Student: The target is the Mu-like prophage FluMu N-terminal domain-containing protein from Methylobacterium.

Target sequence: MSGWVVKITKAGNFTAPKLYAVAEADPRRALYLVNKAADGAPPADRVETVGELSPDAVHNLGLGPEEIRDVTANPPAH

Starting nanobody: QVQLVESGGGLVQPGGSLRLSCAASGFSSPGIIVDLMGWFRQAPGQGLEAVAAIFIKTGSTYYADSVKGRFTISRDNSKNTLYLQMNSLRAEDTAVYYCAAFVVDLDSGVRPYYYWGQGTLVTVSS

Predicted starting complex, target first:
Amino acid sequence: MSGWVVKITKAGNFTAPKLYAVAEADPRRALYLVNKAADGAPPADRVETVGELSPDAVHNLGLGPEEIRDVTANPPAH
Amino acid sequence: QVQLVESGGGLVQPGGSLRLSCAASGFSSPGIIVDLMGWFRQAPGQGLEAVAAIFIKTGSTYYADSVKGRFTISRDNSKNTLYLQMNSLRAEDTAVYYCAAFVVDLDSGVRPYYYWGQGTLVTVSS
């Protein structure tokens, strides 16, 4: 029931990563699922785990098994 | 509370050097992941430019093409302090430099945030 936050960072542009919450306890499978949903991120892009989601966090997000949710937020303007 | 405090800015001649510091505090909550820390700058009348960053999990670094070979980002793990060593400074490096942290709060309702310092002015002039 735990999950992962996964990020995809474009090569040369780290300031606007895409973030995904994934209802999958195995971090390798979470990376696979996100990479598959992104139609195979380009080799120069980085697909990495950010941190583990507790079962309560997965539940509060309303994620079903293997469900992926885009959780990207706009960075604040300065 | 989370705080980022920059220091080390000032007036320097072209070709000179400065070292910026950013003291970070308040990031110790269990659900808080600091993903990266970095330096951004804004010259008068211009937009915000990403200068350099360090990815906390991997230690990997990023540099804008305009500063590669001249600037070095580093982090003191024991003091939670970020540094920017700026060498071979040019007039076009004149800007307010901001320390920033990209943070992901993993508690209920995953929430990514950028935290920003107040900035430190670097002036490169004869």

Tutor: All structures and binding outcomes here are computed predictions, not measurements.

Student: Numbering each chain sequentially, the first substitution is Y62I in the binder's CDR2, where tyrosine rests against target F14. What happens?

Tutor: It comes out behind in the prediction, so the starting design remains our reference, the best so far. The variant has no reliable pose, but a branched isoleucine may meet F14 less well than a flat ring does.

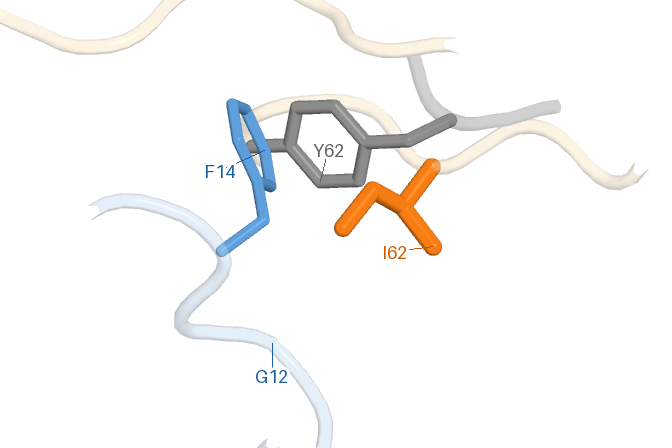
Y62I beside target G12 and F14, with the old side chain gray, the new one orange and target residues blue. Throughout, dashed lines are the polar contacts of just the one model drawn; the text goes by what most predictions agree on, which may be fewer bonds.

Student: In CDR1, D35 lies against target K7 and forms a salt bridge with it. What about D35E?

Tutor: That is expected to reduce affinity, and the binding geometry becomes uncertain. Glutamate keeps the charge but adds a methylene, suggesting that reach matters too.

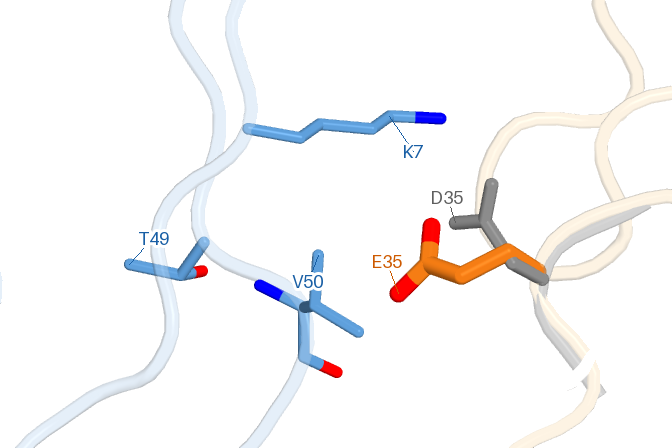
D35E overlaid on the reference pose, with target K7, T49 and V50.

Student: P112 in CDR3 touches target L19 and A73. How does P112F fare?

Tutor: It is inferior by the score. No dependable structure shows why, though phenylalanine could crowd the site or lose the backbone restraint that proline supplies.

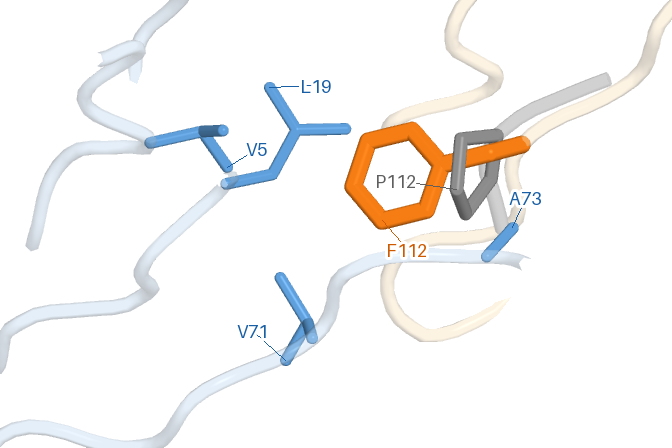
P112F with target V5, L19, V71 and A73.

Student: V110, also in CDR3, nestles against target V5, L53 and V71. What does V110Q do?

Tutor: It is predicted to weaken binding. Its contacts are unresolved, but those hydrocarbon side chains would offer an amide no hydrogen-bond partners.

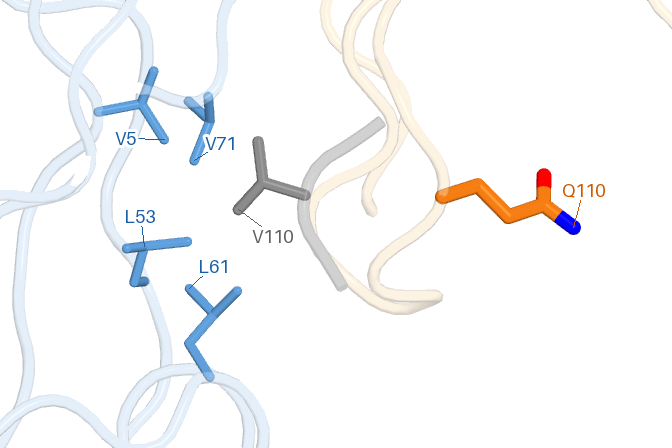
V110Q overlaid on the reference pose, with target V5, L53, L61 and V71.

Student: And A53M+P112M? Binder A53, in CDR2, touches target F14, while P112 meets target L19 and A73.

Tutor: The pair falls behind in the prediction, without a trustworthy pose. Both substitutions add bulk where space may be limited, but neither can be blamed individually.

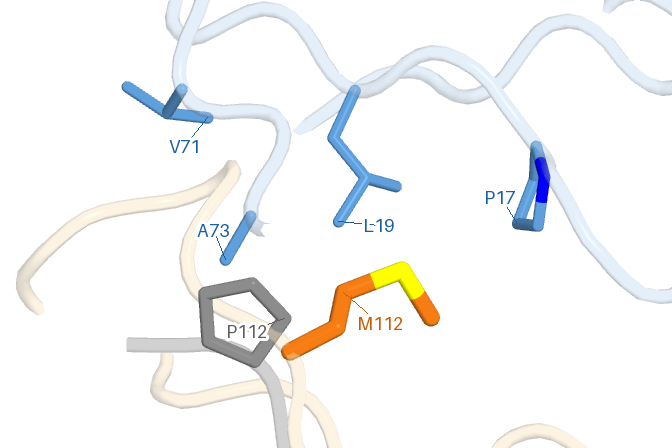
P112M overlaid on the reference pose, with target P17, L19, V71 and A73.

Student: What about V110L, at the valine contacting target V5, L53 and V71?

Tutor: Affinity is expected to drop, and the leucine cannot be placed with confidence. Hydrophobicity alone seems insufficient; valine's compact, beta-branched shape may matter.

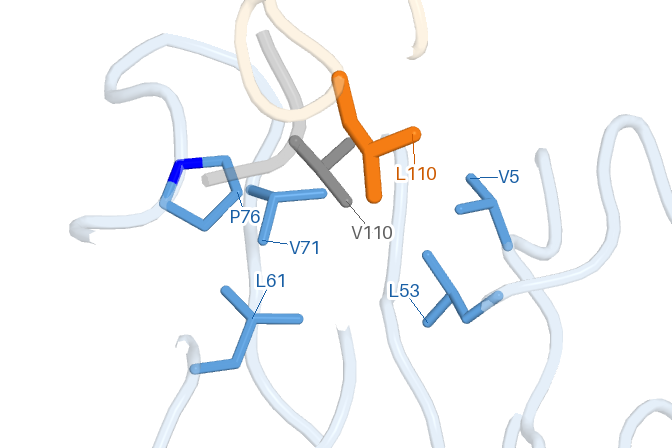
V110L with target V5, L53, L61, V71 and P76.

Student: L106 in CDR3 lies across target V5, G51 and L53. How does L106W compare?

Tutor: By the score, it is inferior to the reference. The arrangement is uncertain, though the rigid indole could be too large for the spot leucine occupies.

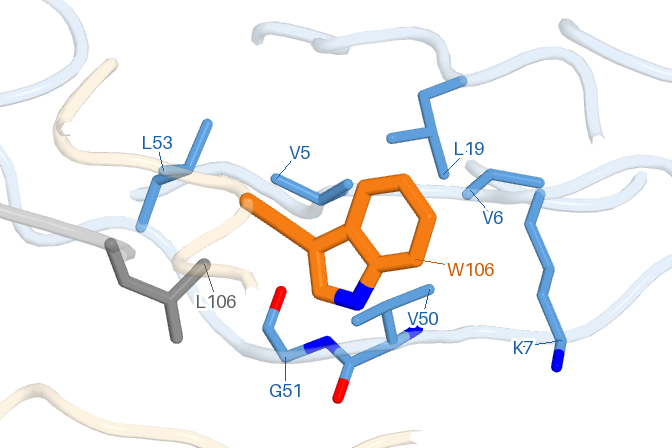
L106W overlaid on the reference pose, with target residues including V5, G51 and L53.

Student: V110E changes the valine beside target V5, L53 and V71 to an acid. What follows?

Tutor: Weaker binding is predicted, again with no settled pose. Burying a charge there would probably be costly, and all three replacements are consistent with a preference for something small and nonpolar.

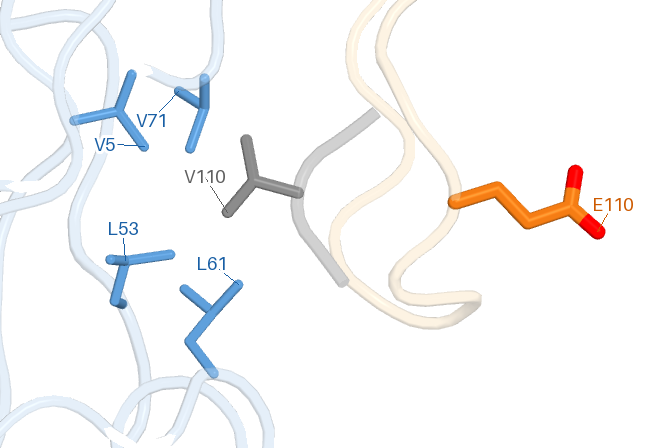
V110E overlaid on the reference pose, with target V5, L53, L61 and V71.

Student: L36 in CDR1 leans on target F14. What does L36H do?

Tutor: It comes out ahead in the prediction and becomes the reference. Histidine still touches F14, while binder Y114 loses its hydrogen bond to the target's T15 backbone. The imidazole may suit an aromatic neighbor, but the contacts alone don't explain the gain.

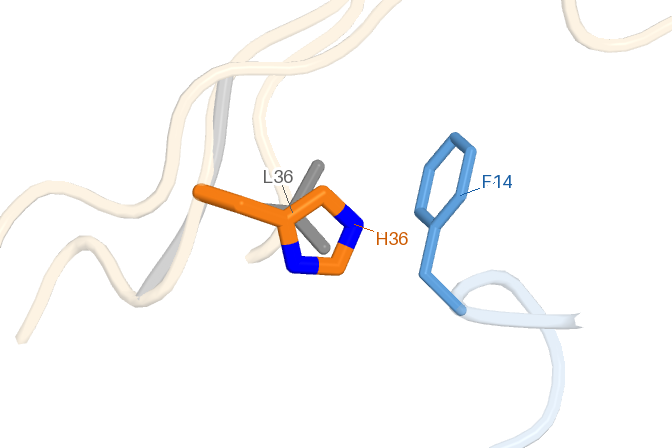
L36H with target F14.

Student: Next is S60R+Y113N. S60 in CDR2 has no consistent partner, and Y113 in CDR3 touches target P76.

Tutor: The score is about level, so neither substitution is kept. R60 forms a salt bridge with target E48 but also lies against the like-charged target R46, and N113 lets go of P76. Gains and losses may cancel.

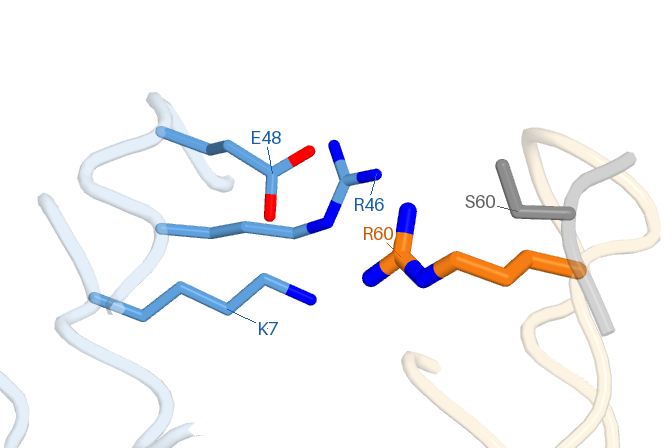
S60R with target K7, R46 and E48.

Student: What about Y62R+Y114K? Binder Y62 rests on target F14, and Y114 in CDR3 only grazes target F14, T15 and P76.

Tutor: This variant is expected to reduce affinity sharply, and it yields no credible pose. Trading two rings for flexible cations near F14 may be the trouble, though their effects can't be separated.

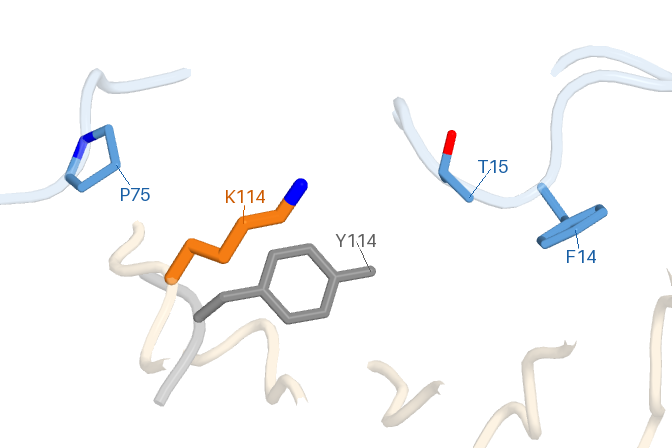
Y114K with target F14, T15 and P75.

Student: And Y62F+R111T? That changes the same tyrosine on target F14, plus a CDR3 arginine with no lasting target contact.

Tutor: Predicted binding is essentially unchanged, and the reference stays. F62 touches target G12 and F14, while T111 remains unengaged. This suggests that the ring at 62 matters more than its hydroxyl.

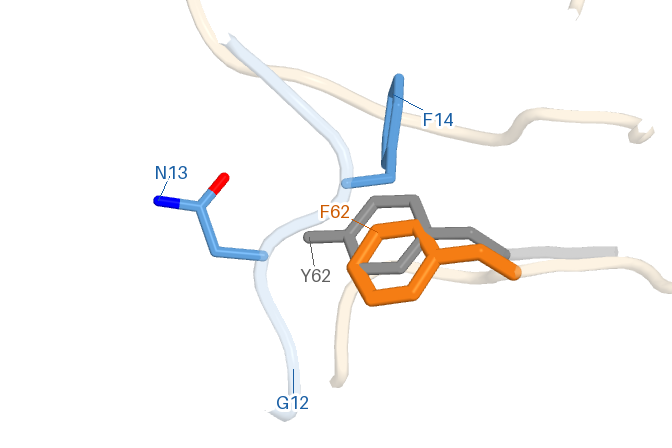
Y62F with target G12, N13 and F14.

Student: How does D35G fare, at the aspartate paired with target K7?

Tutor: It lands far behind in the prediction. The pose is unreliable, but glycine cannot make that salt bridge and may loosen the loop. Together with D35E, this points to a need for both aspartate's charge and its length.

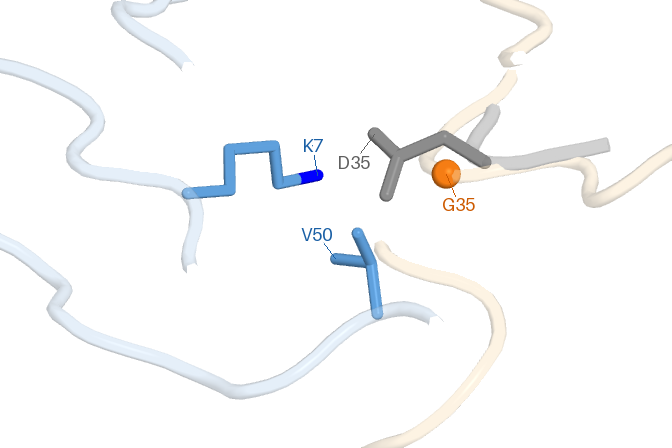
D35G with target K7 and V50.

Student: S60R+S108G replaces serines in CDR2 and CDR3, neither regularly touching the target. What is the result?

Tutor: The pair is predicted to strengthen binding and joins L36H in the reference. R60 bridges to target E48 and lies against target R46, close to the positive charges of both R46 and K7. The G108 backbone hydrogen-bonds to target N60, while binder L106 loses contact with target L53. Glycine's flexibility may permit the new bond, but neither substitution appears alone, so the credit belongs to the pair.

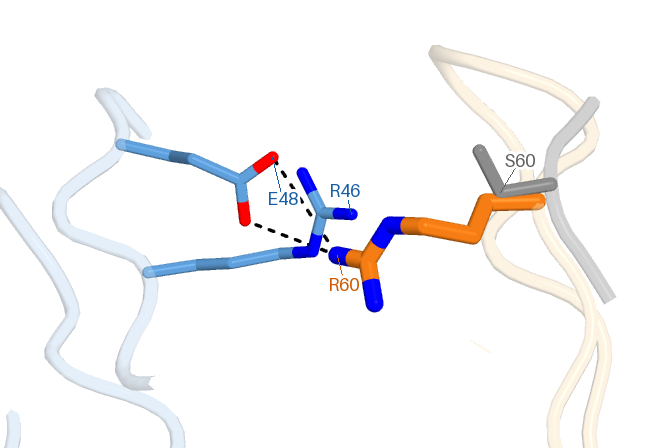
S60R with target R46 and E48.

Student: What of I33M+Y62S? I33 in CDR1 contacts target V50, and binder Y62 contacts target F14.

Tutor: It is markedly inferior by the score. M33 merely brushes V50, although S62 still touches F14. Binder K57 loses a hydrogen bond to target T49, and G108 loses its bond to target N60. Binder A50 and Y114 gain contacts with target T15, apparently too little compensation. Either substitution could be shifting the interface.

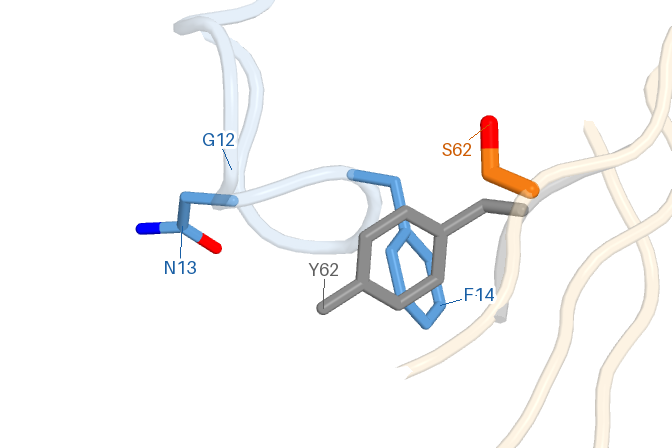
Y62S with target G12, N13 and F14.

Student: F55 in CDR2 also sits against target F14. What happens with F55D?

Tutor: It is expected to enhance affinity and is carried into the reference. D55 forms a salt bridge with target K7, despite the nearby negative charge of target E48. Binder R60 is no longer close to K7, binder H36 touches target T15, and Y114 regains its hydrogen bond to that residue's backbone. Better charge pairing plausibly outweighs the lost aromatic contact.

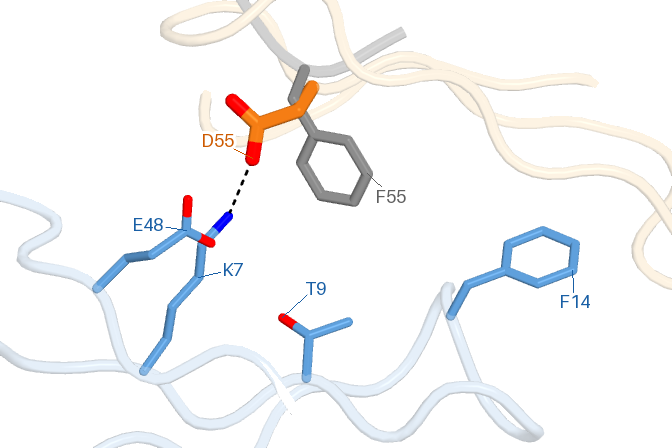
F55D with target K7, T9, F14 and E48.

Student: Binder R60 now lies along target R46 and pairs with target E48. What about R60W?

Tutor: The prediction puts it behind. Tryptophan keeps the R46 contact but gives up the salt bridge, a likely cost. Packing also shifts: binder H36 and D55 gain target F14, and Y62 gains target N13, while framework F40 and A50 lose target T15 and F14, respectively.

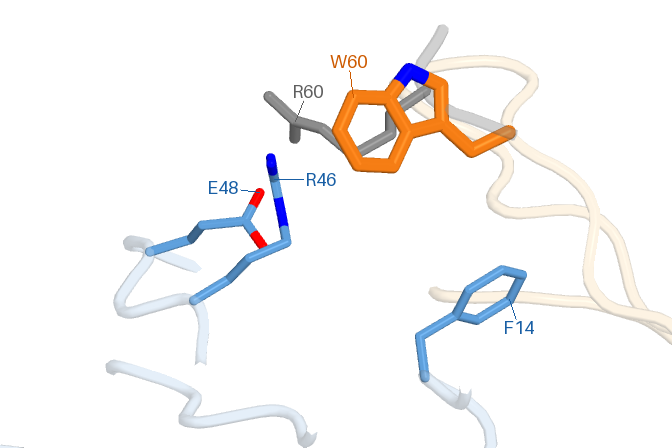
R60W with target F14, R46 and E48.

Student: And D107F+R111Y in CDR3? D107 has no stable target partner, while R111 now rests against target P76.

Tutor: Binding is predicted to weaken greatly. With two substitutions and no dependable structure, the cause is unclear; two new aromatic rings might alter the loop's shape.

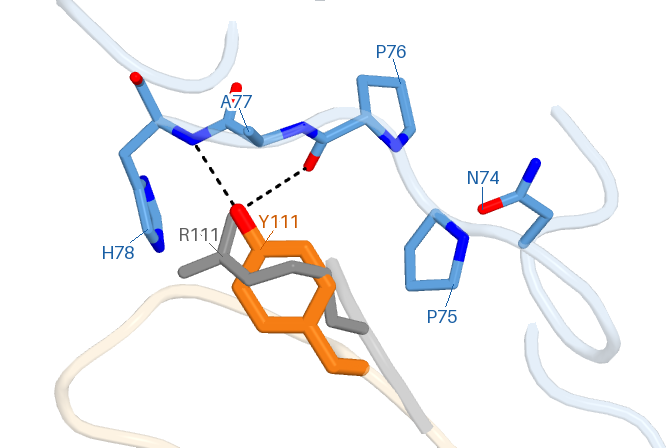
R111Y with target N74, P75, P76, A77 and H78.

Student: What does R111I do by itself, at that arginine beside target P76?

Tutor: It is expected to reduce affinity substantially, and its contacts can't be assigned. Arginine's long side chain may fit against P76 in a way isoleucine cannot. Threonine appears tolerated in the earlier Y62F+R111T variant, whose reference lacks that contact, so the arginine's value probably depends on context.

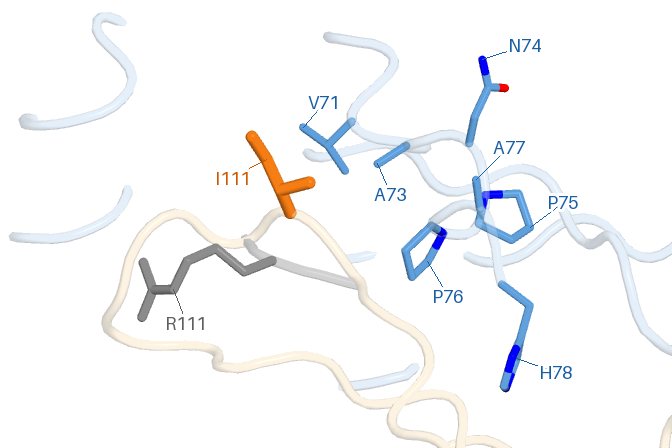
R111I with target residues including N74, P75 and P76.

Student: Which design is best overall?

Tutor: L36H+F55D+S60R+S108G, which comes out far ahead of the start in the prediction and has a confidently modelled interface.

Its sequence is: QVQLVESGGGLVQPGGSLRLSCAASGFSSPGIIVDHMGWFRQAPGQGLEAVAAIDIKTGRTYYADSVKGRFTISRDNSKNTLYLQMNSLRAEDTAVYYCAAFVVDLDGGVRPYYYWGQGTLVTVSS

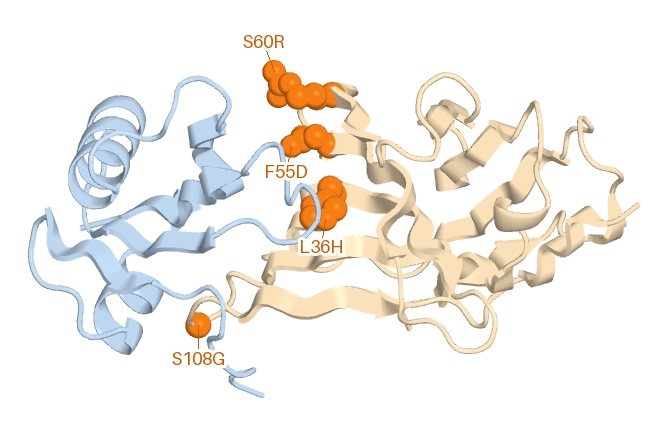
The final complex, with the target pale blue, the binder pale orange and the side chains changed from the start as orange spheres.

Student: So what does this target want from a binder?

Tutor: The predictions favor matched charges on the target's strands: aspartates at binder 35 and 55 for target K7, and arginine at 60 for target E48, with binder K57 hydrogen-bonding to target T49.

Around target F14, they favor an aromatic ring at binder 62, accompanied by the small A50 and A53. Histidine is preferred to leucine at 36, where it ends up against target T15 and P17, while binder F40 and Y114 also meet T15.

Nonpolar contacts carry much of the rest. Binder I33 and V104 cover target V50, F102 and P112 meet target L19, and L106 and V110 both reach target V5 and L53 in the final model. The favored CDR3 also has glycine at 108 and keeps R111 beside target P76.

The predictions argue against extra bulk at binder 106, 110 or 112, polar side chains at 110, lengthening or removing the acid at 35, and giving up the ring at 62.